Shaping a nanobody to fit a DUF222 protein

An arginine stands out from a helix of our target, a DUF222 domain-containing protein from Actinomycetes. Two lysines lie beside it, and nearby helices offer a hydrophobic patch. The binder is a nanobody, numbered sequentially along its chain rather than by an antibody scheme.

Target: MKFTEREMTVGIDIVAQRMHAALRGPFRKRDAAAAWEGLAAFAKDQRRAAVGEAVIPALLALPERPTVGATPEFTAAEYEAAAEESTRSLLEVRKPGAWEDLSEKKRTRLTRATAALTRSVVEAMPLRQDPDALIVPDDLGGLS

Starting nanobody: EVQLVESGGGLVQAGGSLRLSCVASGIDVDDHDMAWYRQPPGNERDWVATIGLVITLYADSVKGRFTVSRDNAKNTLYLQMNSLEPEDTATYYCWDDDKKIWGQGTLVTVSS

Here is the predicted structure of the unmutated complex.
């Protein structure tokens, strides 16, 4: 079961909110939601786009999981493999050879940072819904 | 141990430009999430820009005017400030988010 656009959008939005709260550093206020609500719509979109650009290729590279009703689980190695593939692809789009120009130390740090961010997005996703299920409130008289 | 030393502050007219430097010792600036903050007179310290391993971001009020960058050879973080406004008047601080360490700050005054 692949990630849906809604799962990715919700996860990215929550991580963007947490990132914004952390950017206020040691002066952050108590309520991340209040800090986020104070941003202009353009600024919120900028944060979502930054997170999405960093993680969506890695999200798409993760293995499929059929865990309806739960957040999907991946190993650290699965996150790192997806993050390496996505990071390499992003750098090569910007400049051919850019991945190979990095030191091994820098590749590892960038991969692990991307993996950690991707894991945060997955853990923030809503519970998985069956994509084939008809979403109808049964308690409203049901479908015959 | 780990030290961050800002410089390049001063008095500048509105519309002018200024480049701040943050020279680091005891760390490699290329390996850390680094940021600039500013404290306007009589106000709390506010976030300006972050340059991380994965993501670079700017406060809404400075986007398009300010650019954060690194020079690994000099182990230095920069903040290029263009189209300065009087509202940019503040003490500017360099911050290492991994070590949780501030520099001592450099004062920028933008006159009308």
């Amino acid at each position: 079961m692949k990630f849906t656009e809604r799962e990715m959008t919700v996860g990215i939005d929550i991580v963007a909110q947490r990132m914004h709260a952390a950017l206020r550093g040691p002066f952050r206020k108590r309520d991340a939601a209040a800090a986020w609500e104070g941003l202009a719509a353009f600024a919120k979109d900028q944060r979502r786009a930054a997170v999405g650009e960093a993680v969506i290729p890695a999200l798409l590279a993760l293995p499929e999981r059929p865990t309806v009703g739960a957040t999907p689980e991946f190993t650290a190695a699965e996150y790192e493999a997806a993050a390496e593939e996505s990071t390499r692809s992003l750098l090569e789009v910007r400049k051919p050879g850019a991945w190979e120009d990095l030191s091994e130390k820098k590749r590892t740090r960038l991969t692990r940072a991307t993996a950690a961010l991707t894991r945060s997005v997955v853990e923030a996703m809503p519970l998985r819904q069956d994509p084939d299920a008809l979403i109808v409130p049964d308690d409203l008289g049901g479908l015959s | 141990e780990v030290q961050l030393v800002e410089s390049g502050g001063g008095l500048v007219q509105a519309g002018g430009s200024l480049r701040l430097s943050c020279v680091a010792s005891g760390i490699d600036v290329d390996d850390h999430d680094m940021a600039w903050y500013r404290q306007p007179p009589g106000n709390e310290r506010d976030w300006v820009a972050t340059i991380g391993l994965v993501i670079t971001l700017y406060a809404d009020s400075v986007k398009g005017r300010f650019t954060v960058s690194r020079d690994n050879a000099k182990n230095t973080l920069y903040l290029q400030m263009n189209s300065l406004e009087p509202e940019d008047t503040a003490t500017y601080y360099c911050w290492d988010d991994d070590k949780k360490i501030w520099g001592q700050g450099t004062l920028v005054t933008v006159s009308s």

All structures and binding effects here are model predictions, and experiments might show something different.

The nanobody's CDR1 loop faces the target's Lys105, Lys106 and Arg109. CDR2 covers the patch around target Met19, Ala50 and Ala113, while CDR3 reaches target Pro26. Each mutant is built on the running best and compared with it. Replaced residues are always the binder's, and the residues they touch are the target's.

True or false: Asp30Tyr + Ile55Glu + Tyr58Trp makes a weaker binder? Asp30 forms a salt bridge with Lys106, Ile55 nestles against Met19, Ala50, Val51 and Leu117, and Tyr58 grazes Arg47.

Prediction: true, much weaker, with no reliable placement on the target. Burying glutamate in a hydrophobic patch is probably costly, though the other replacements may contribute.

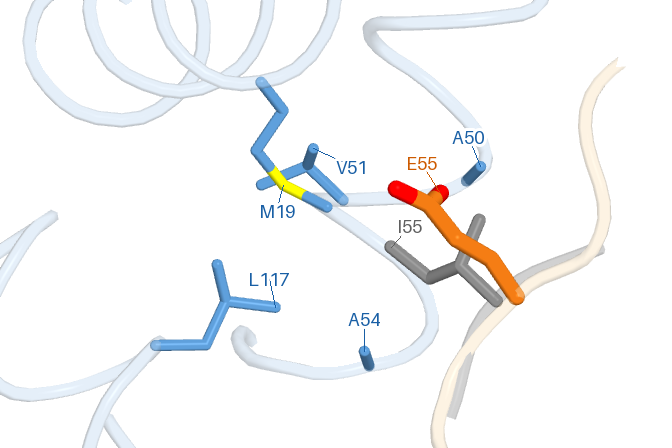
Ile55Glu near target Met19, Ala50 and Val51, with the old side chain gray, the new one orange and target residues blue. In every panel, a dashed line is a polar contact in that particular model; the description keeps to bonds found in a majority of the models.

Up, down or flat: how does Leu57Val + Ala59Asp affect binding? In CDR2, Leu57 rests on Met19, and Ala59 has no lasting contact.

Prediction: flat, so the starting design stays. Val57 keeps Met19 and adds Arg47, while Asp59 remains uninvolved. A smaller aliphatic side chain seems adequate at 57.

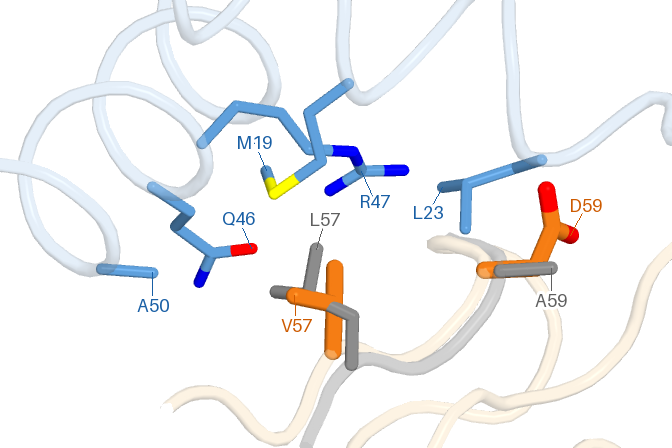
Leu57Val + Ala59Asp near target Met19 and Arg47.

Can Asp31Tyr + Tyr58Thr be regarded as beneficial? Asp31 pairs with Lys105 and Arg109 and hydrogen bonds to Arg109 through a backbone contact; Tyr58 skims Arg47.

Prediction: yes, and this becomes the running best. Tyr31 keeps the backbone bond, lies against Lys105, Lys106 and Arg109, and hydrogen bonds to Ser103. Thr58 brushes Gln46, which the binder's Lys63 releases, and CDR3's Asp98 now pairs with Arg109. Lysine and arginine have long hydrocarbon stems, and covering them may outweigh the lost salt bridges, although neither replacement is tested alone.

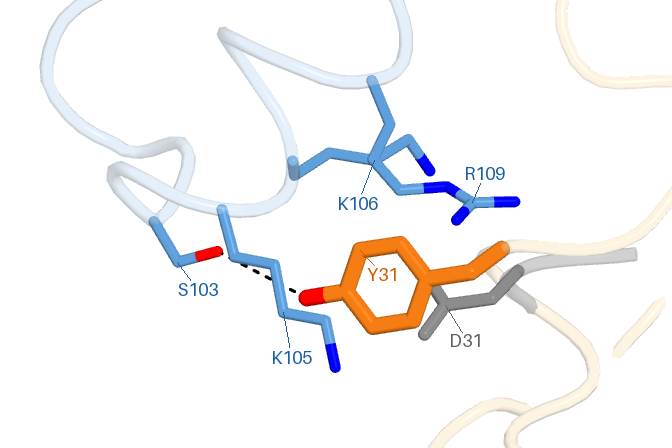
Asp31Tyr near target Ser103, Lys105, Lys106 and Arg109.

If the running best acquires Tyr31Glu + Val54Ile + Ile55Leu, which way does binding move? Tyr31 covers the basic cluster, Val54 touches Ala54 and Ala113, and Ile55 meets Met19, Ala50 and Val51.

Prediction: sharply downward. Glu31 pairs with Lys105 but gives up Ser103 and Lys106. Ile54 adds Thr114 and Leu117, while Leu55 loses Val51. Poorer packing at 31 and 55 may outweigh the added contacts.

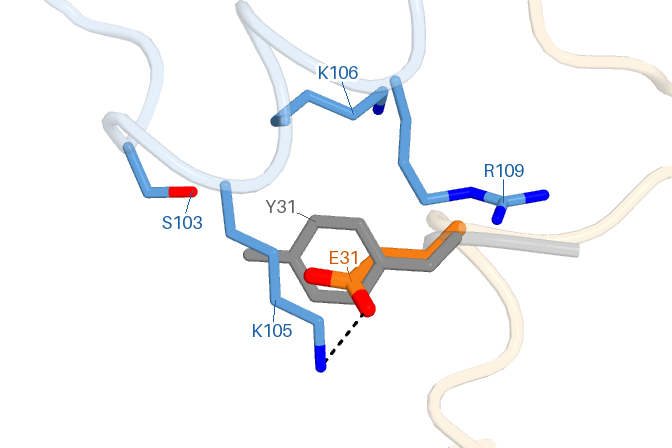
Tyr31Glu near target Ser103, Lys105, Lys106 and Arg109.

Is Asp30Arg + Trp95Gln bad news for binding? Asp30 pairs with Lys106, and CDR3's Trp95 lies against Pro26.

Prediction: yes, very bad news, and no convincing complex emerges. Arginine brings positive charge to a positive surface, and glutamine removes a ring well suited to proline. Either could be responsible.

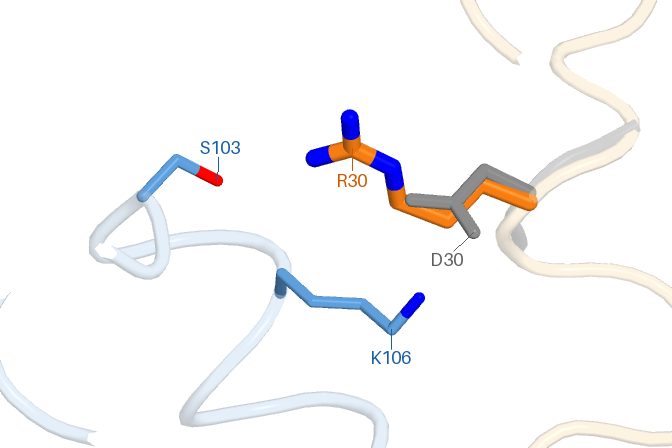
Asp30Arg laid onto the earlier pose, near target Ser103 and Lys106.

Does Asp30Glu + Tyr31Ile + Leu53Val raise, lower or preserve binding? Asp30 holds Lys106, Tyr31 spans Ser103 and the basic cluster, and CDR2's Leu53 touches Ala113.

Prediction: it raises binding, giving a new running best. Glu30 keeps the packing and backbone bond with Lys106 but not the salt bridge. Ile31 lets go of Ser103 yet still covers all three basic residues, and Val53 settles on Arg109 and Leu110. The binder's Asp28 and Asp33 gain salt bridges to Lys105 and Arg109, respectively. The more compact pair at 31 and 53 may let these acids approach, but the credit belongs to the trio.

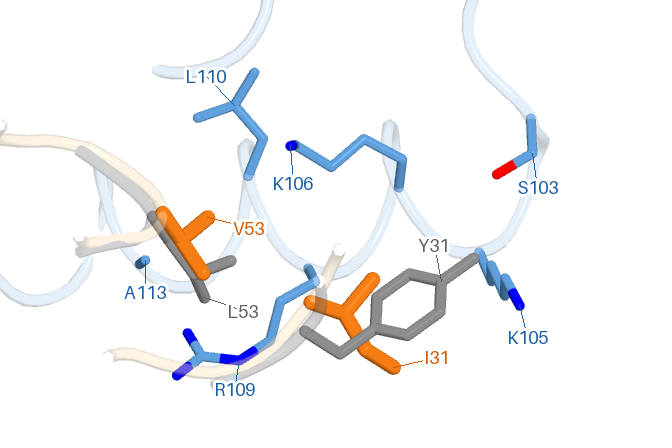
Tyr31Ile + Leu53Val near target Lys106, Arg109 and Leu110.

True or false: Ile31Asp + Ile55Leu + Lys100Arg weakens binding? Ile31 covers the basic stems, Ile55 fills the hydrophobic patch, and CDR3's Lys100 has no regular partner.

Prediction: true, greatly. Asp31 pairs with Lys105 but leaves Lys106, Leu55 trades Val51 for Leu117, and Arg100 grazes Pro26. Glu30 swaps its backbone bond to Lys106 for a salt bridge, and Asp33 loses Arg109. New charge pairs apparently cannot make up for the disturbed fit.

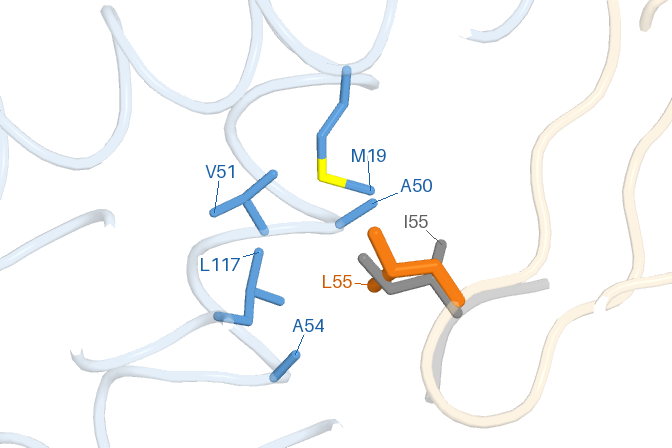
Ile55Leu near target Met19, Val51 and Leu117.

Is binding up, down or flat with Leu57Ile + Asp98Glu? Leu57 now rests on Gln46 and Arg47, and Asp98 pairs with Arg109.

Prediction: flat, and the mutant is not carried forward. Ile57 adds Leu23, Glu98 keeps the salt bridge, and framework Asp60 gains one with Arg47. Both replacements conserve the chemistry, and the extra contacts bring no clear benefit.

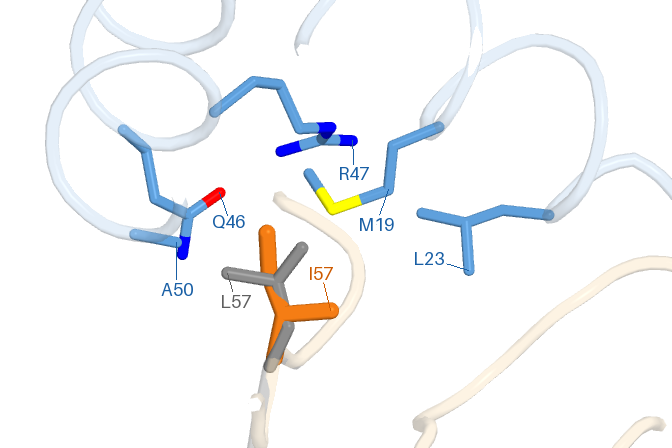
Leu57Ile near target Leu23, Gln46 and Arg47.

Does Ile31Tyr + Val54Tyr + Asp98Gln benefit engagement of the target? Ile31 and Asp98 both contact Arg109, and Val54 sits on Ala113.

Prediction: no, it is severely detrimental, leaving the binding position uncertain. Tyr31 served in an earlier running best, so crowding at 54 or the lost charge at 98 seems the likelier cause.

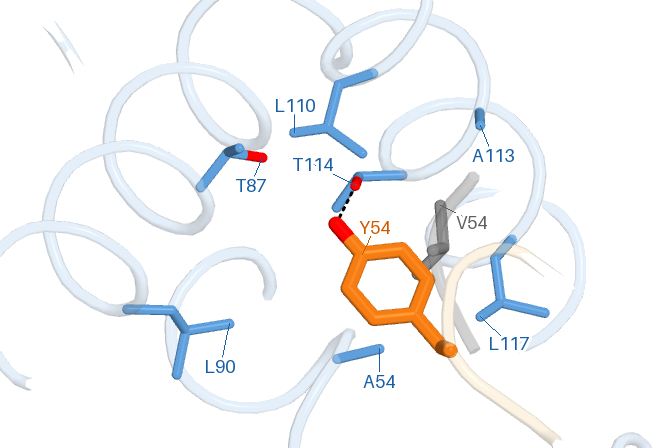
Val54Tyr near target Leu110, Ala113 and Thr114.

Suppose the running best acquires Val53Ala + Asp98Glu: where does binding go? Val53 leans on Arg109 and Leu110, while Asp98 pairs with Arg109.

Prediction: far downward. Ala53 only skims Arg109, Leu110 and Ala113, Glu98 scarcely reaches Arg109, and Glu30 loses its backbone bond. Glu98 was tolerated alongside Ile57, which suggests that alanine is too small at 53.

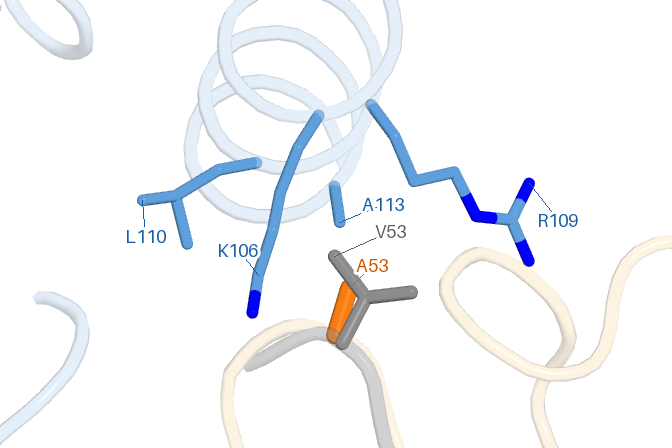
Val53Ala near target Arg109, Leu110 and Ala113.

May I ask whether Asp28Trp + Val53Thr + Val54Lys is bad news? Asp28 pairs with Lys105, and the valines cover Arg109, Leu110 and Ala113.

Prediction: yes, seriously so, with no dependable binding arrangement. Losing a salt bridge while making two hydrophobic contacts polar offers several plausible causes.

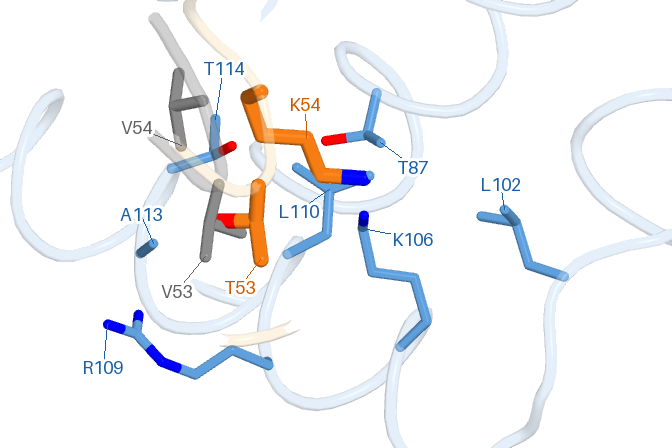
Val54Lys + Val53Thr laid onto the earlier pose, near target Arg109, Leu110 and Ala113.

Would Glu30Leu + Ile31Val raise, lower or preserve binding? Glu30 and Ile31 make backbone hydrogen bonds with Lys106 and Arg109, respectively.

Prediction: it lowers binding greatly. Leu30 moves to Leu91 and Leu102, and Val31 to Lys106 and Leu110. Both backbone bonds vanish, along with the salt bridges from Asp28 and Asp33. CDR2 gains some contacts, but CDR1 appears to have slid out of place.

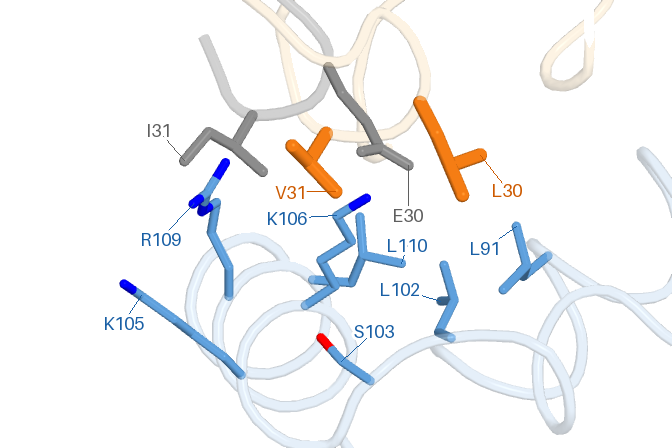
Glu30Leu + Ile31Val near target Leu91, Leu102, Lys106 and Leu110.

True or false: Ile31Glu + Lys100Arg gives a weaker binder? Ile31 lies across Lys105, Lys106 and Arg109, while Lys100 has no steady partner.

Prediction: true, plainly weaker. Glu31 pairs with Lys105 and keeps the backbone bond to Arg109, but no longer packs against Lys106 or Arg109. Glu30's backbone bond and Asp33's salt bridge disappear, and Arg100 approaches the target's like-charged Arg28. An acid again looks a poor substitute for packing at 31, though repulsion may contribute.

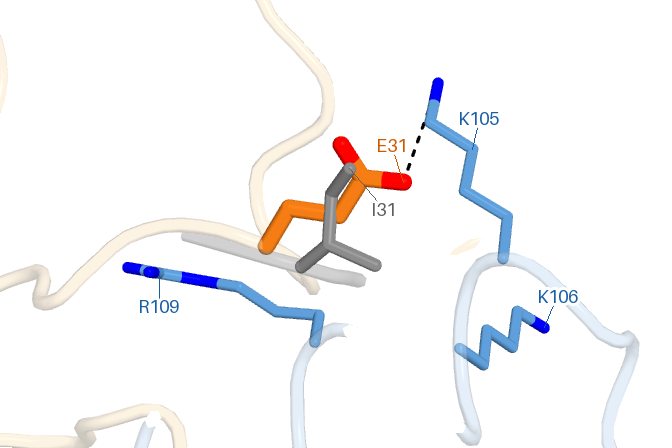
Ile31Glu near target Lys105, Lys106 and Arg109.

Up, down or flat for Glu30Pro + Leu57Asn + Asp98Pro? Glu30 holds Lys106, Leu57 touches Gln46 and Arg47, and Asp98 pairs with Arg109.

Prediction: far down, without a credible docked structure. The prolines remove two acids and may distort their loops, while asparagine makes 57 polar.

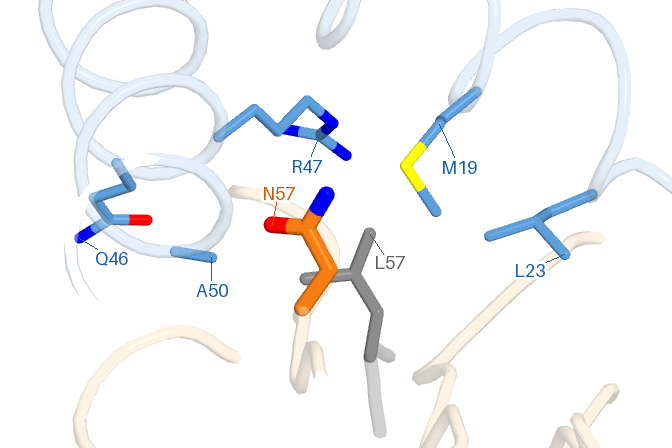
Leu57Asn near target Gln46 and Arg47.

Can Asp33Tyr + Leu57Phe + Asp98Glu be called beneficial? Both aspartates pair with Arg109, and Leu57 lies against Gln46 and Arg47.

Prediction: no, it is highly detrimental, and the binder finds no assured position. Since Glu98 can be tolerated, suspicion falls on the lost salt bridge at 33 or the added rings.

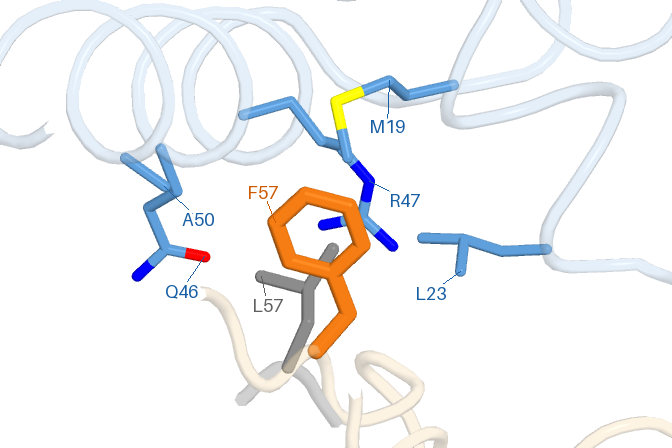
Leu57Phe near target Met19, Gln46 and Arg47.

Which direction would binding take with Val53Ile + Ile55Pro? Val53 meets Arg109 and Leu110, and Ile55 meets Met19, Ala50 and Val51.

Prediction: steeply downward, with no trustworthy complex. Proline probably reshapes CDR2 and vacates the patch, so this says little about isoleucine at 53.

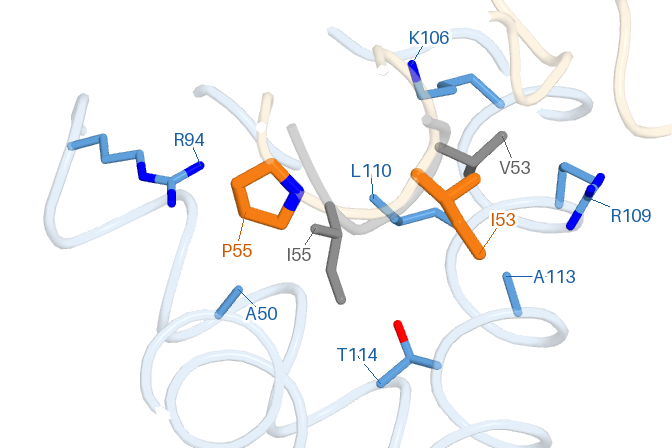
Val53Ile + Ile55Pro laid onto the earlier pose, near target Ala50, Arg109 and Leu110.

Is Asp33Tyr + Leu57Thr bad news for the binder? Asp33 pairs with Arg109, and Leu57 rests on Gln46 and Arg47.

Prediction: yes, very bad news, and its placement is unresolved. Similarly shaped valine was tolerated at 57 earlier, which points toward Tyr33, although threonine's polarity could also matter.

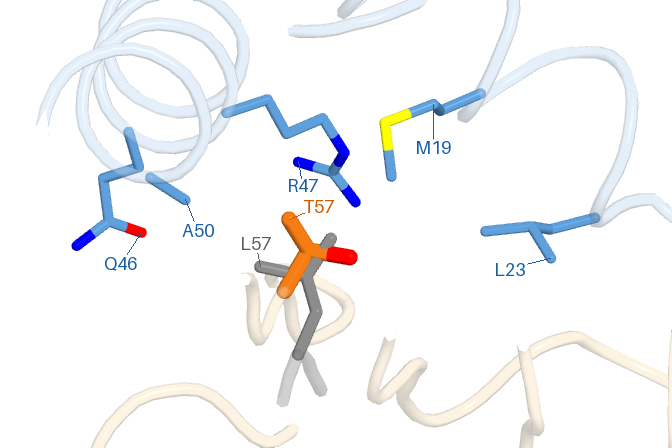
Leu57Thr near target Gln46 and Arg47.

Does Ile31Trp + Asp33Tyr + Val53Asp raise, lower or preserve binding? All three original residues contact Arg109, and Val53 also touches Leu110.

Prediction: it lowers binding drastically, and no secure fit is found. Two large rings may crowd the arginine, while aspartate is a poor partner for leucine.

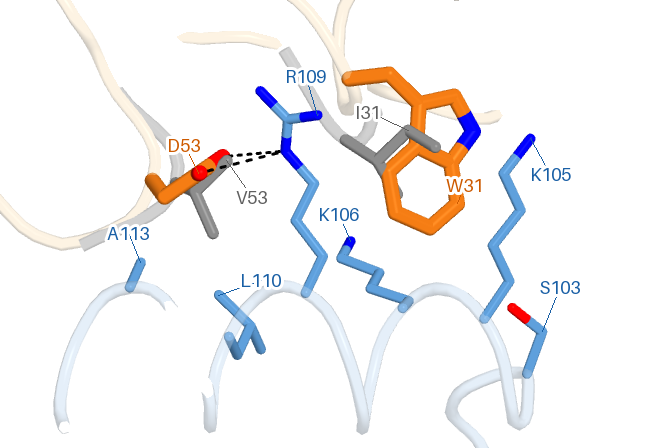
Ile31Trp + Val53Asp near target Lys106, Arg109 and Leu110.

The overall best carries Asp30Glu + Asp31Ile + Leu53Val + Tyr58Thr. Its interface is confidently modelled, and it is predicted to bind far better than the start.

Final nanobody: EVQLVESGGGLVQAGGSLRLSCVASGIDVEIHDMAWYRQPPGNERDWVATIGVVITLTADSVKGRFTVSRDNAKNTLYLQMNSLEPEDTATYYCWDDDKKIWGQGTLVTVSS

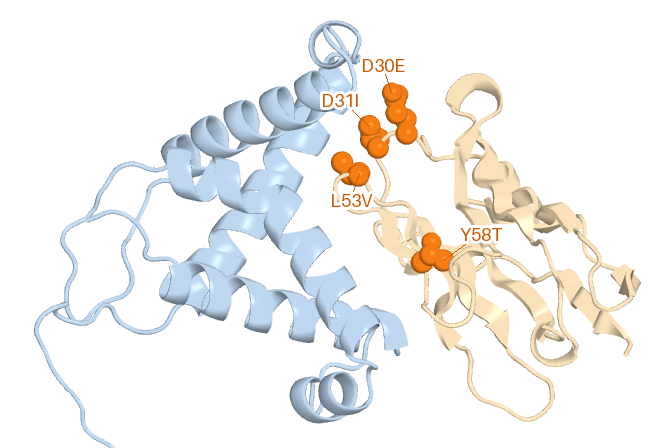
The final complex, with the target pale blue, the binder pale orange and side chains that differ from the start as orange spheres.

The predictions favor meeting the target's basic cluster with hydrophobic packing surrounded by acids. Binder Ile31 and Val53 cover Arg109, Asp33 and Asp98 pair with its charge, Asp28 pairs with Lys105, and Glu30 holds Lys106. Across the hydrophobic patch, they favor Val54 and especially Ile55, while 57 accepts leucine, isoleucine or valine. The binder's Tyr37 and Trp47 against Leu23, and Trp95 and Trp102 against Pro26, complete the interface, though they are largely untested.

The predictions argue against an acid at 31, alanine at 53, tyrosine at 33, bulk or charge at 54, and replacing Ile55, even with leucine. Because these replacements all came in combinations, each warning is an inference.